A phenylalanine on a helix, one turn from an arginine and two from a tryptophan, marks this site on a resolvase/invertase-type recombinase catalytic domain-containing protein from Amycolatopsis. The binder is an antibody Fv, numbered sequentially along each chain. Every structure and binding outcome here comes from computation, with nothing measured in the lab.

Target: MTEMTWLYNPAERGQSAEAWAIYRELFTKGITAAYIDLNDIGWNGDRQLSLRNFAALWRTYAAAGARHLVVFGGAADGEVAREYAALVPDAVLTVRRV

Starting Fv: VH: QVQLVQSGAEVKKPGASVKVSCKASGYFLFNDFISWVRQAPGQGLEWMGVIITNIGTEYAQKLQGRVTMTTDTSTSTAYMELRSLRSDDTAVYYCARLRTPSRVVWGQGTTVTVSS VL: DIQMTQSPSSLSASVGDRVTITCRASEDVSYVLSWYQQKPGKAPKLLIYAADKLQTGVPSRFSGSGSGTDFTLTISSLQPEDFATYYCQQLKSTFTFGQGTKLEIK

This is the structural model for those sequences.
């Protein structure tokens, strides 16, 4: 089971502060986590390429021992989150507007 | 296994800047905490700050304003720049990668000497 | 920044002795405390993490205890290779170290 936390903000503000807090919490619990910012992989452009890049990034992080995935989706809400979550085996998705 | 290889020794004059590099060999720096620690001659370990790539930084209060930490993920390299050097900045500077509190790797250290 | 205070600053002991070093945090750090050993000219070596968990490859004569603000490192029977400087480090916020405890042969 992989816990997947999706952070989105219609105004695309405040995401690094929330990601920092989640990372610090997971770190103190001894949990290896991964972070993907969808803006870095162009979710609004070539969607199919972005999906492939997301899956490849997750496979790399999972091989390194990650059990938690934090995603900053920018303005991408829960409908988009479900599309990307389908690429993460056994994902338990939590979507948060921040 | 991951190794952290730091740049070579530096000799600087007061007022100058120094930028120390820390390259992860055979390993990807994403999502790791990269911490910088220094040790003046005969003194204890002093935490300087930490960076998580693409998320944020946190610096020791006494160094705020003089230190900048960055990463370059394409080269798996972390950098620490210390500006406005003083003689009491003479120290060995270490980088450390922390994935969890138990999964820690240290660089070999970089000696920085600040003298006039 | 969270201040970490170690006691004692230095200690003389003999091979076979039981040694106790303490560390106090200026605020609650829960269990997120590490102990390091450092020998001259070398990077620090992790001994204990999460207050009481022994790092892989570290001899069982090393043990840690405590939570919150008060922490203890114990070496149950000193060996010649244990003469070094020991540091605590909290990893809750601003990853600060204690000032160190130098353990010397008597």
């Amino acid at each position: 089971m992989t816990e997947m936390t999706w952070l989105y903000n219609p105004a695309e503000r405040g995401q690094s502060a929330e990601a920092w807090a989640i990372y610090r919490e997971l770190f103190t619990k001894g949990i290896t986590a991964a972070y993907i910012d969808l803006n870095d992989i162009g979710w609004n452009g070539d969607r199919q390429l972005s999906l492939r890049n997301f899956a490849a990034l997750w496979r790399t992080y999972a091989a390194a021992g990650a059990r938690h995935l934090v995603v900053f989706g920018g303005a991408a809400d829960g409908e988009v989150a479900r599309e990307y979550a389908a690429l993460v085996p056994d994902a338990v998705l939590t979507v948060r507007r921040v | 296994q991951v190794q952290l290889v730091q740049s070579g020794a530096e000799v600087k004059k007061p007022g100058a800047s120094v930028k120390v590099s820390c390259k992860a060999s055979g390993y990807f720096l994403f999502n790791d905490f990269i911490s910088w620690v220094r040790q003046a001659p005969g003194q204890g370990l002093e935490w300087m700050g930490v960076i998580i790539t693409n998320i944020g930084t946190e610096y020791a209060q006494k160094l705020q304003g003089r230190v900048t930490m960055t990463t370059d993920t394409s080269t798996s390299t972390a950098y620490m720049e210390l500006r406005s050097l003083r003689s009491d900045d003479t120290a060995v500077y270490y980088c450390a990668r922390l994935r969890t509190p138990s999964r820690v790797v240290w660089g070999q250290g970089t000696t920085v000497t600040v003298s006039s | 920044d969270i201040q970490m205070t170690q006691s004692p600053s230095s200690l003389s002991a003999s091979v076979g002795d039981r040694v106790t070093i303490t560390c106090r945090a200026s605020e609650d750090v829960s269990y997120v405390l590490s102990w390091y050993q450092q020998k001259p000219g070398k990077a620090p070596k992790l001994l204990i993490y999460a207050a009481d968990k022994l790092q892989t490859g570290v001899p069982s004569r090393f043990s840690g205890s405590g939570s919150g603000t008060d922490f203890t490192l114990t070496i149950s029977s000193l060996q010649p290779e244990d003469f070094a400087t020991y540091y605590c480090q909290q990893l809750k916020s601003t990853f600060t170290f204690g000032q160190g405890t130098k353990l010397e042969i008597k």

Binder residues are marked heavy-chain or light-chain; all others belong to the target. Each design is built on, and compared with, the best so far, called the template.

If we introduce light-chain Tyr31Trp + Leu91Ala, the prediction is much looser binding. In CDR-L1, light-chain Tyr31 only grazes Thr28 and Lys29, while light-chain Leu91 in CDR-L3 lies against Phe27. Alanine may leave that ring underpacked, or tryptophan may crowd the edge, but the variant cannot be placed reliably enough to tell.

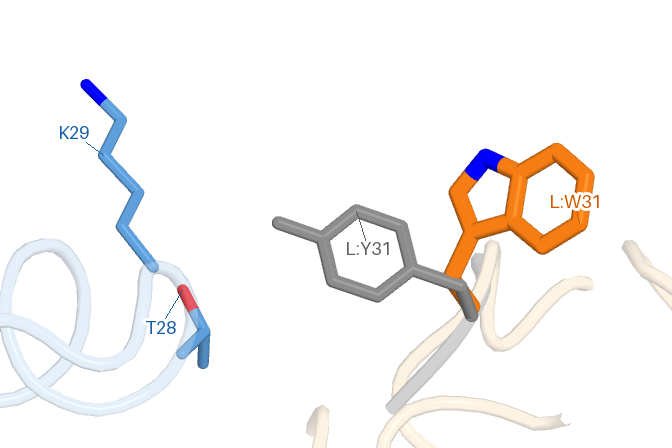
Light-chain Tyr31Trp near Thr28 and Lys29, overlaid on the earlier pose, with the old side chain gray, the new one orange and target residues blue. In every panel, a dashed line is a polar contact in that particular model; the description keeps to bonds found in a majority of the models.

Given heavy-chain Leu98Asn + Arg99Asn, the model expects greatly diminished binding. These CDR-H3 positions originally rest on Phe27 and Thr32, respectively, and no dependable pose remains. A short polar amide is plausibly a poor replacement for leucine against an aromatic ring.

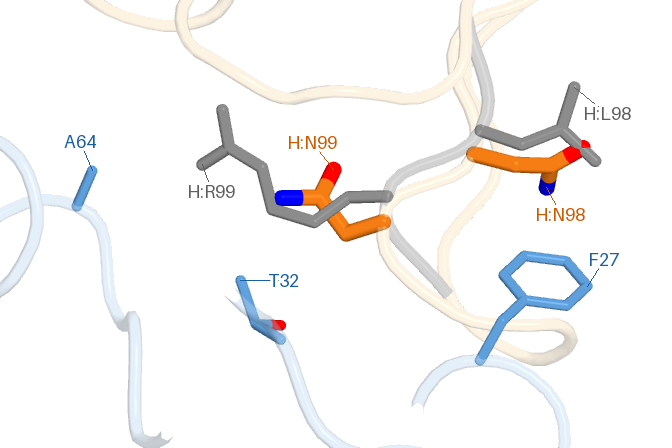
Heavy-chain Leu98Asn + Arg99Asn with Phe27, Thr32 and Ala64.

Predicted engagement by the heavy-chain Asn31Phe + light-chain Val32Ser + Leu91Asp variant wanes sharply. Heavy-chain Asn31 in CDR-H1 skims Tyr23, Ala33 and Ala34; light-chain Val32 covers Thr28, and light-chain Leu91 covers Phe27. The new arrangement is unresolved. Burying aspartate beside a phenyl ring could be costly, though any of the mutations may contribute.

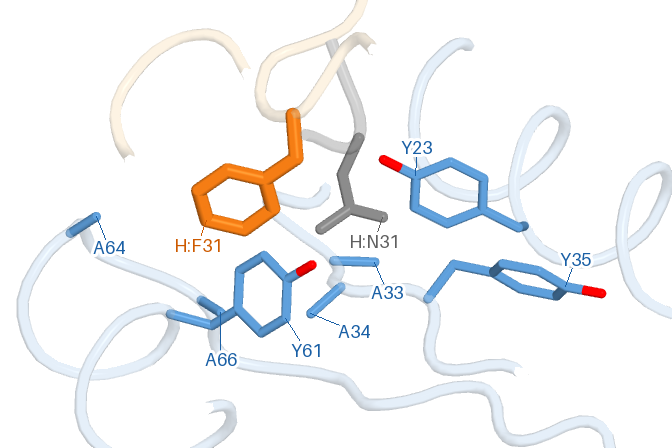
Heavy-chain Asn31Phe among Tyr23, Ala33 and Ala34.

The computed annotation for heavy-chain Ile55Phe + Glu58Tyr + Arg99Trp is strongly affinity-reducing. In the template's CDR-H2, heavy-chain Ile55 nestles against Trp20, Tyr23 and Tyr35, and heavy-chain Glu58 leans on Trp20 while forming a salt bridge with Arg24. The mutations remove that charge pair and add bulky rings, including one beside Thr32. No credible pose emerges to separate these effects.

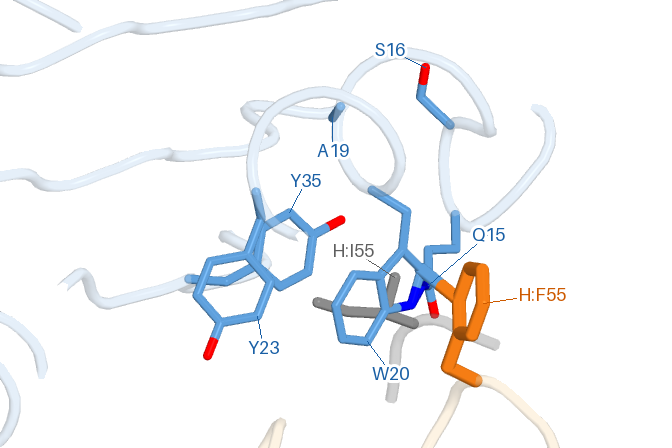
Heavy-chain Ile55Phe beside Trp20, Tyr23 and Tyr35.

For modelled binding, heavy-chain Tyr27Arg + Phe33Glu + Gly56Asp is very harmful. Heavy-chain Tyr27 and Gly56 merely brush Ala64 and Trp20, respectively, but heavy-chain Phe33 sits against Arg24 and Phe27. Trading that central ring for a charge is the likeliest problem, although the variant's placement is too uncertain to confirm it.

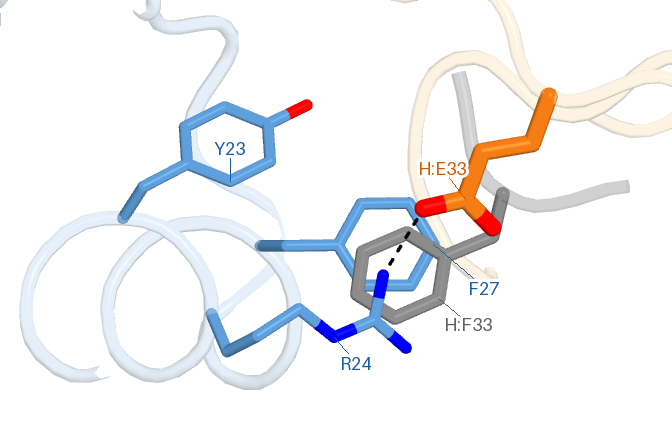
Heavy-chain Phe33Glu with Tyr23, Arg24 and Phe27.

If we introduce heavy-chain Ile52Val, we see tighter predicted binding. Valine keeps this CDR-H2 position's contacts with Trp20 and Tyr23, and heavy-chain Phe33 now reaches both rings too. Removing one carbon seems to let the neighboring side chain settle closer. This design becomes the template.

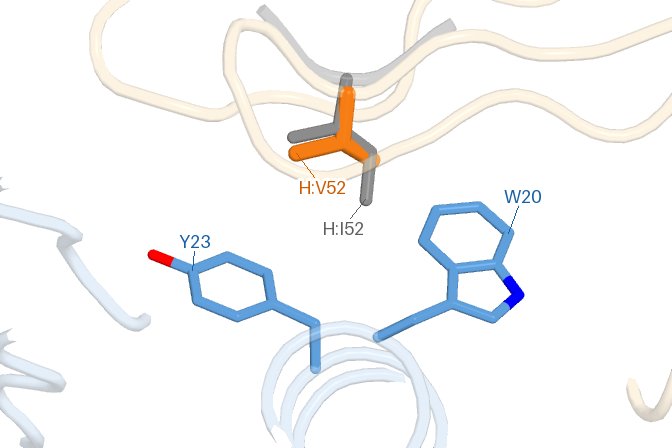
Heavy-chain Ile52Val against Trp20 and Tyr23.

Given heavy-chain Asn54Glu, the model expects essentially unaltered binding. The asparagine lies at the rim, just within reach of Tyr35 and Asp40. Glutamate puts a negative charge near Asp37 and Asp40, yet carries no evident penalty, perhaps because water screens the repulsion. The template keeps asparagine.

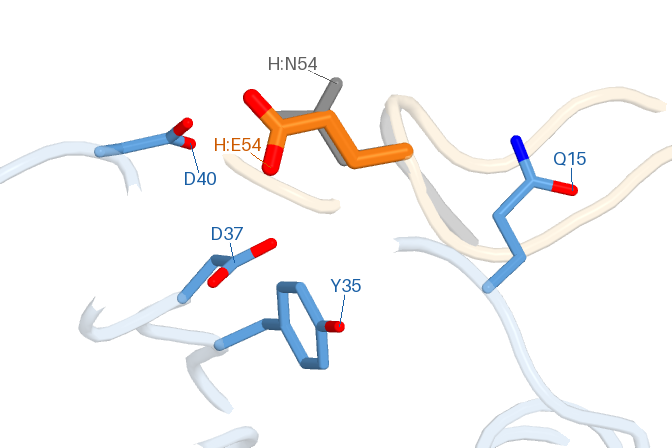
Heavy-chain Asn54Glu near Tyr35, Asp37 and Asp40.

Modelled engagement by the light-chain Phe95Ile variant falls steeply. The original CDR-L3 ring meets Phe27, and with isoleucine the model finds no trustworthy pose. Since this mutation stands alone, it suggests that hydrophobicity is not enough here and that the ring's reach or flat shape matters.

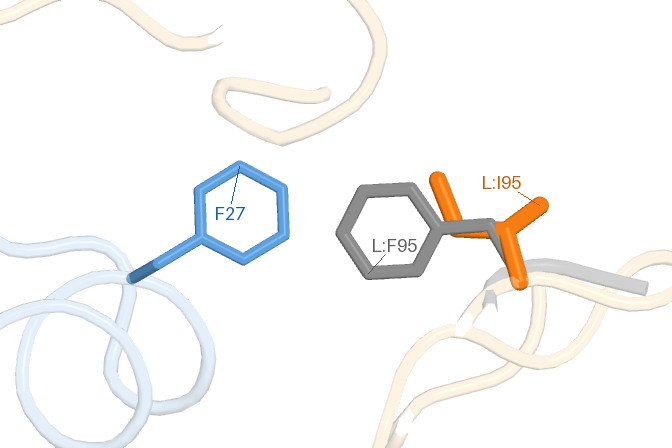
Light-chain Phe95Ile beside Phe27, overlaid on the earlier pose.

The computed annotation for heavy-chain Phe30Gly is roughly affinity-neutral. Removing this CDR-H1 ring leaves only a faint contact with Tyr61, but heavy-chain Leu29 takes up packing there, which may compensate. The mutation is not carried forward.

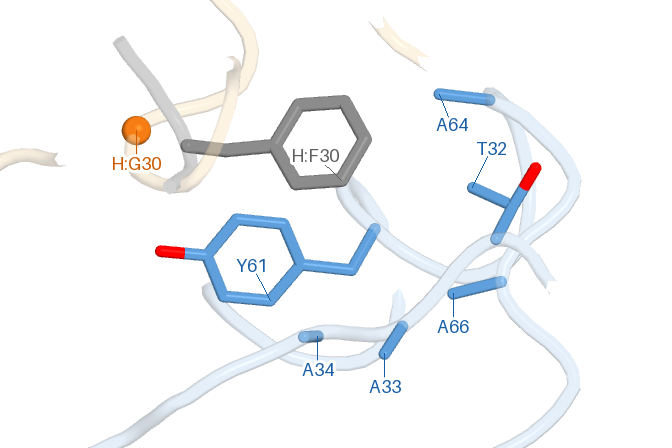
Heavy-chain Phe30Gly near Ala34, Tyr61 and Ala66.

For predicted binding, heavy-chain Gly56Ser + Leu98Ile is highly detrimental. Isoleucine still meets Phe27, but serine loses the glycine's light touch on Trp20 and the pose shifts. Heavy-chain Phe33 and Val52 both leave Tyr23, heavy-chain Leu29 replaces heavy-chain Phe30 on Tyr61, and heavy-chain Thr100 picks up Thr32. Either mutation could alter its loop's shape, and losing the Tyr23 packing may explain the cost.

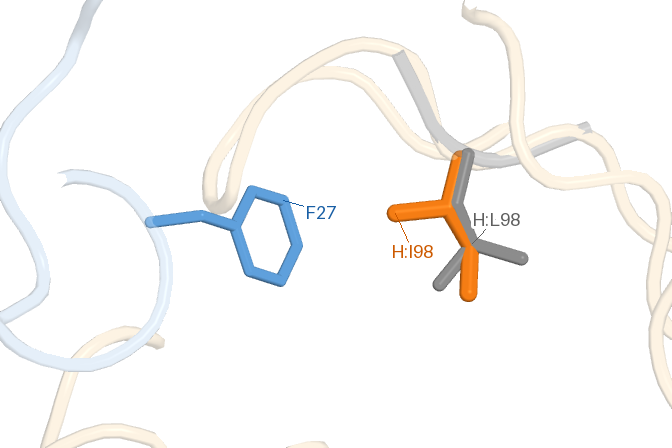
Heavy-chain Leu98Ile beside Phe27, with the old binder overlaid on the new pose.

If we introduce heavy-chain Ile55Tyr + Arg99Thr, the forecast is far looser binding. The isoleucine fits among Ala19, Trp20, Tyr23 and Tyr35, the arginine lies along Thr32, and their replacements yield no reliable complex. A ring may be too large for the first spot, but both designs that put one there also remove heavy-chain Arg99, so the cause remains open.

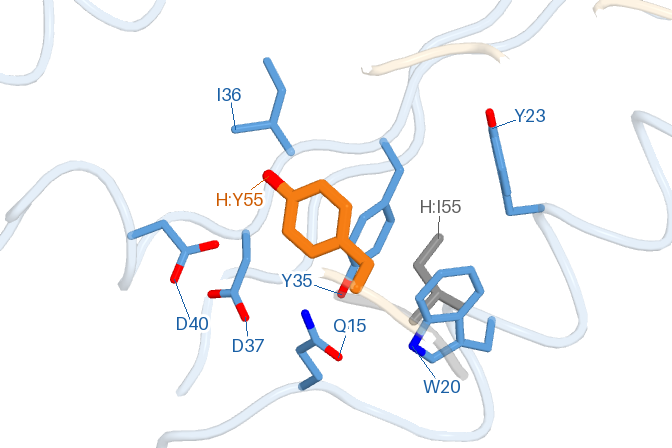
Heavy-chain Ile55Tyr among Trp20, Tyr23 and Tyr35.

Given heavy-chain Thr100Met + light-chain Phe95Lys, the model expects severely diminished binding. Heavy-chain Thr100 sits close against Gly30, and light-chain Phe95 against Phe27; where their successors go is unclear. Losing the aromatic ring again could be explanation enough, so little can be inferred about methionine.

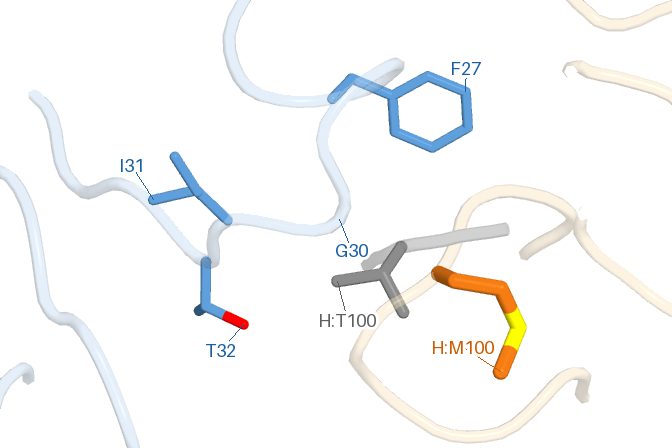
Heavy-chain Thr100Met near Phe27 and Gly30, overlaid on the earlier pose.

Predicted engagement by the heavy-chain Asn54Lys + Leu98Tyr variant intensifies. Lysine turns a marginal contact into a salt bridge with Asp40, and tyrosine takes over from leucine on Phe27. Heavy-chain Glu58 regains its contact with Trp20, while light-chain Leu91 comes away from Phe27. Both charge pairing and ring-to-ring packing could help, and the two mutations enter the template together.

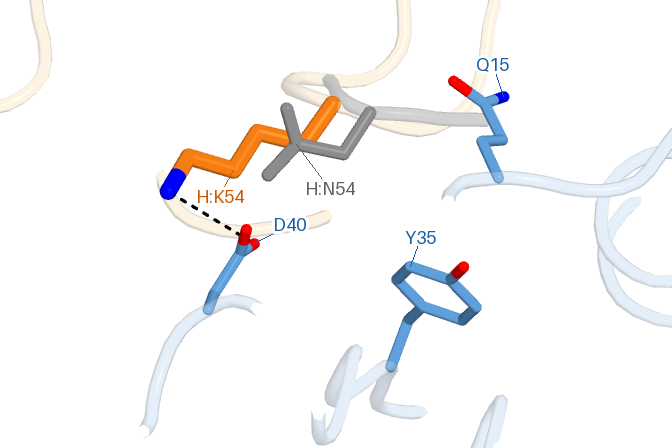
Heavy-chain Asn54Lys with Gln15, Tyr35 and Asp40.

The computed annotation for heavy-chain Ile55Val + Thr57Gln + light-chain Thr94Gly is affinity-enhancing. Valine preserves the packing on Trp20, Tyr23 and Tyr35. Glutamine skirts Gln15 as well as Trp20, and glycine comes near Arg24 where threonine had no lasting contact. Heavy-chain Val50 also joins in on Trp20, suggesting a closer fit that cannot be credited to one mutation. All three are kept.

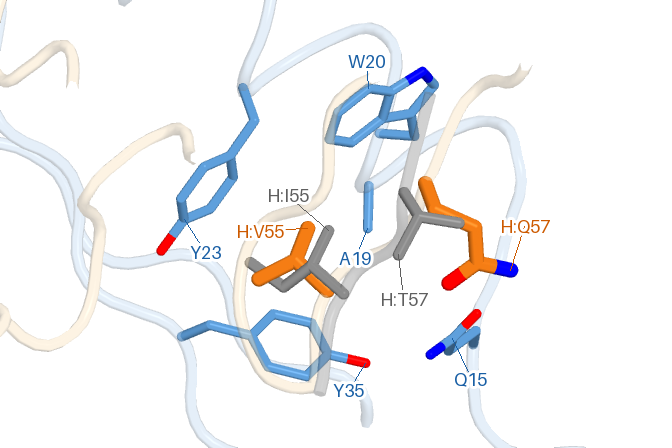
Heavy-chain Ile55Val + Thr57Gln with Gln15, Trp20, Tyr23 and Tyr35.

For modelled binding, heavy-chain Lys54Asn + Val55Ile is harmful. Returning to asparagine gives up the Asp40 salt bridge and most of lysine's contact with Tyr35. Isoleucine adds Ala19 to valine's contacts without rescuing the design. The result supports keeping lysine and valine as a pair, without showing which matters more.

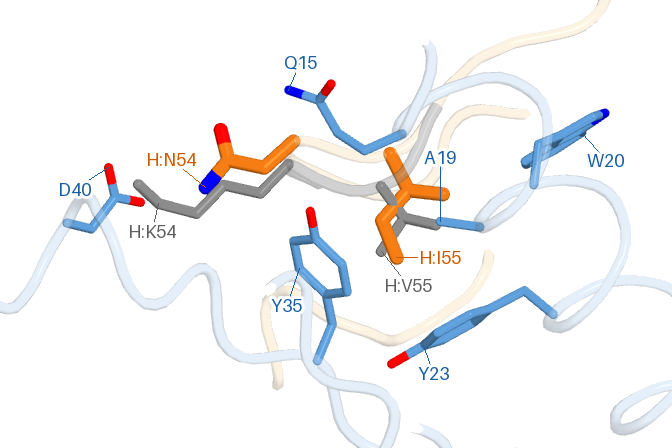
Heavy-chain Lys54Asn + Val55Ile with Ala19, Trp20, Tyr35 and Asp40.

The best design overall carries heavy-chain Ile52Val + Asn54Lys + Ile55Val + Thr57Gln + Leu98Tyr + light-chain Thr94Gly. It has a confidently modelled interface and is predicted to bind far better than the starting Fv.

Final Fv: VH: QVQLVQSGAEVKKPGASVKVSCKASGYFLFNDFISWVRQAPGQGLEWMGVIVTKVGQEYAQKLQGRVTMTTDTSTSTAYMELRSLRSDDTAVYYCARYRTPSRVVWGQGTTVTVSS VL: DIQMTQSPSSLSASVGDRVTITCRASEDVSYVLSWYQQKPGKAPKLLIYAADKLQTGVPSRFSGSGSGTDFTLTISSLQPEDFATYYCQQLKSGFTFGQGTKLEIK

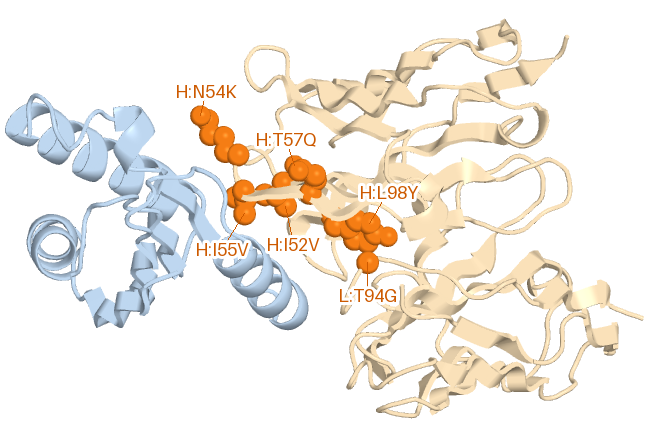
The final complex, with the target pale blue, the binder pale orange and side chains that differ from the start as orange spheres.

For this target, the predictions favor close nonpolar packing along the helix bearing Trp20, Tyr23 and Phe27. Around Phe27 they favor rings: heavy-chain Phe33, Tyr98 and Pro101, and light-chain Phe95, the last with the clearest individual evidence. Against Trp20 and Tyr23 they favor compact hydrophobes, with valine at heavy-chain 52 and, less certainly, 55. At the edges, the favored design pairs heavy-chain Lys54 with Asp40 and heavy-chain Glu58 with Arg24, which also hydrogen-bonds to light-chain Ser93.

Heavy-chain 30 appears forgiving. The predictions argue against replacing light-chain Phe95 and, from combined mutations only, against small polar or charged residues beside Phe27, rings at heavy-chain 55, and changes to heavy-chain Gly56 or Arg99.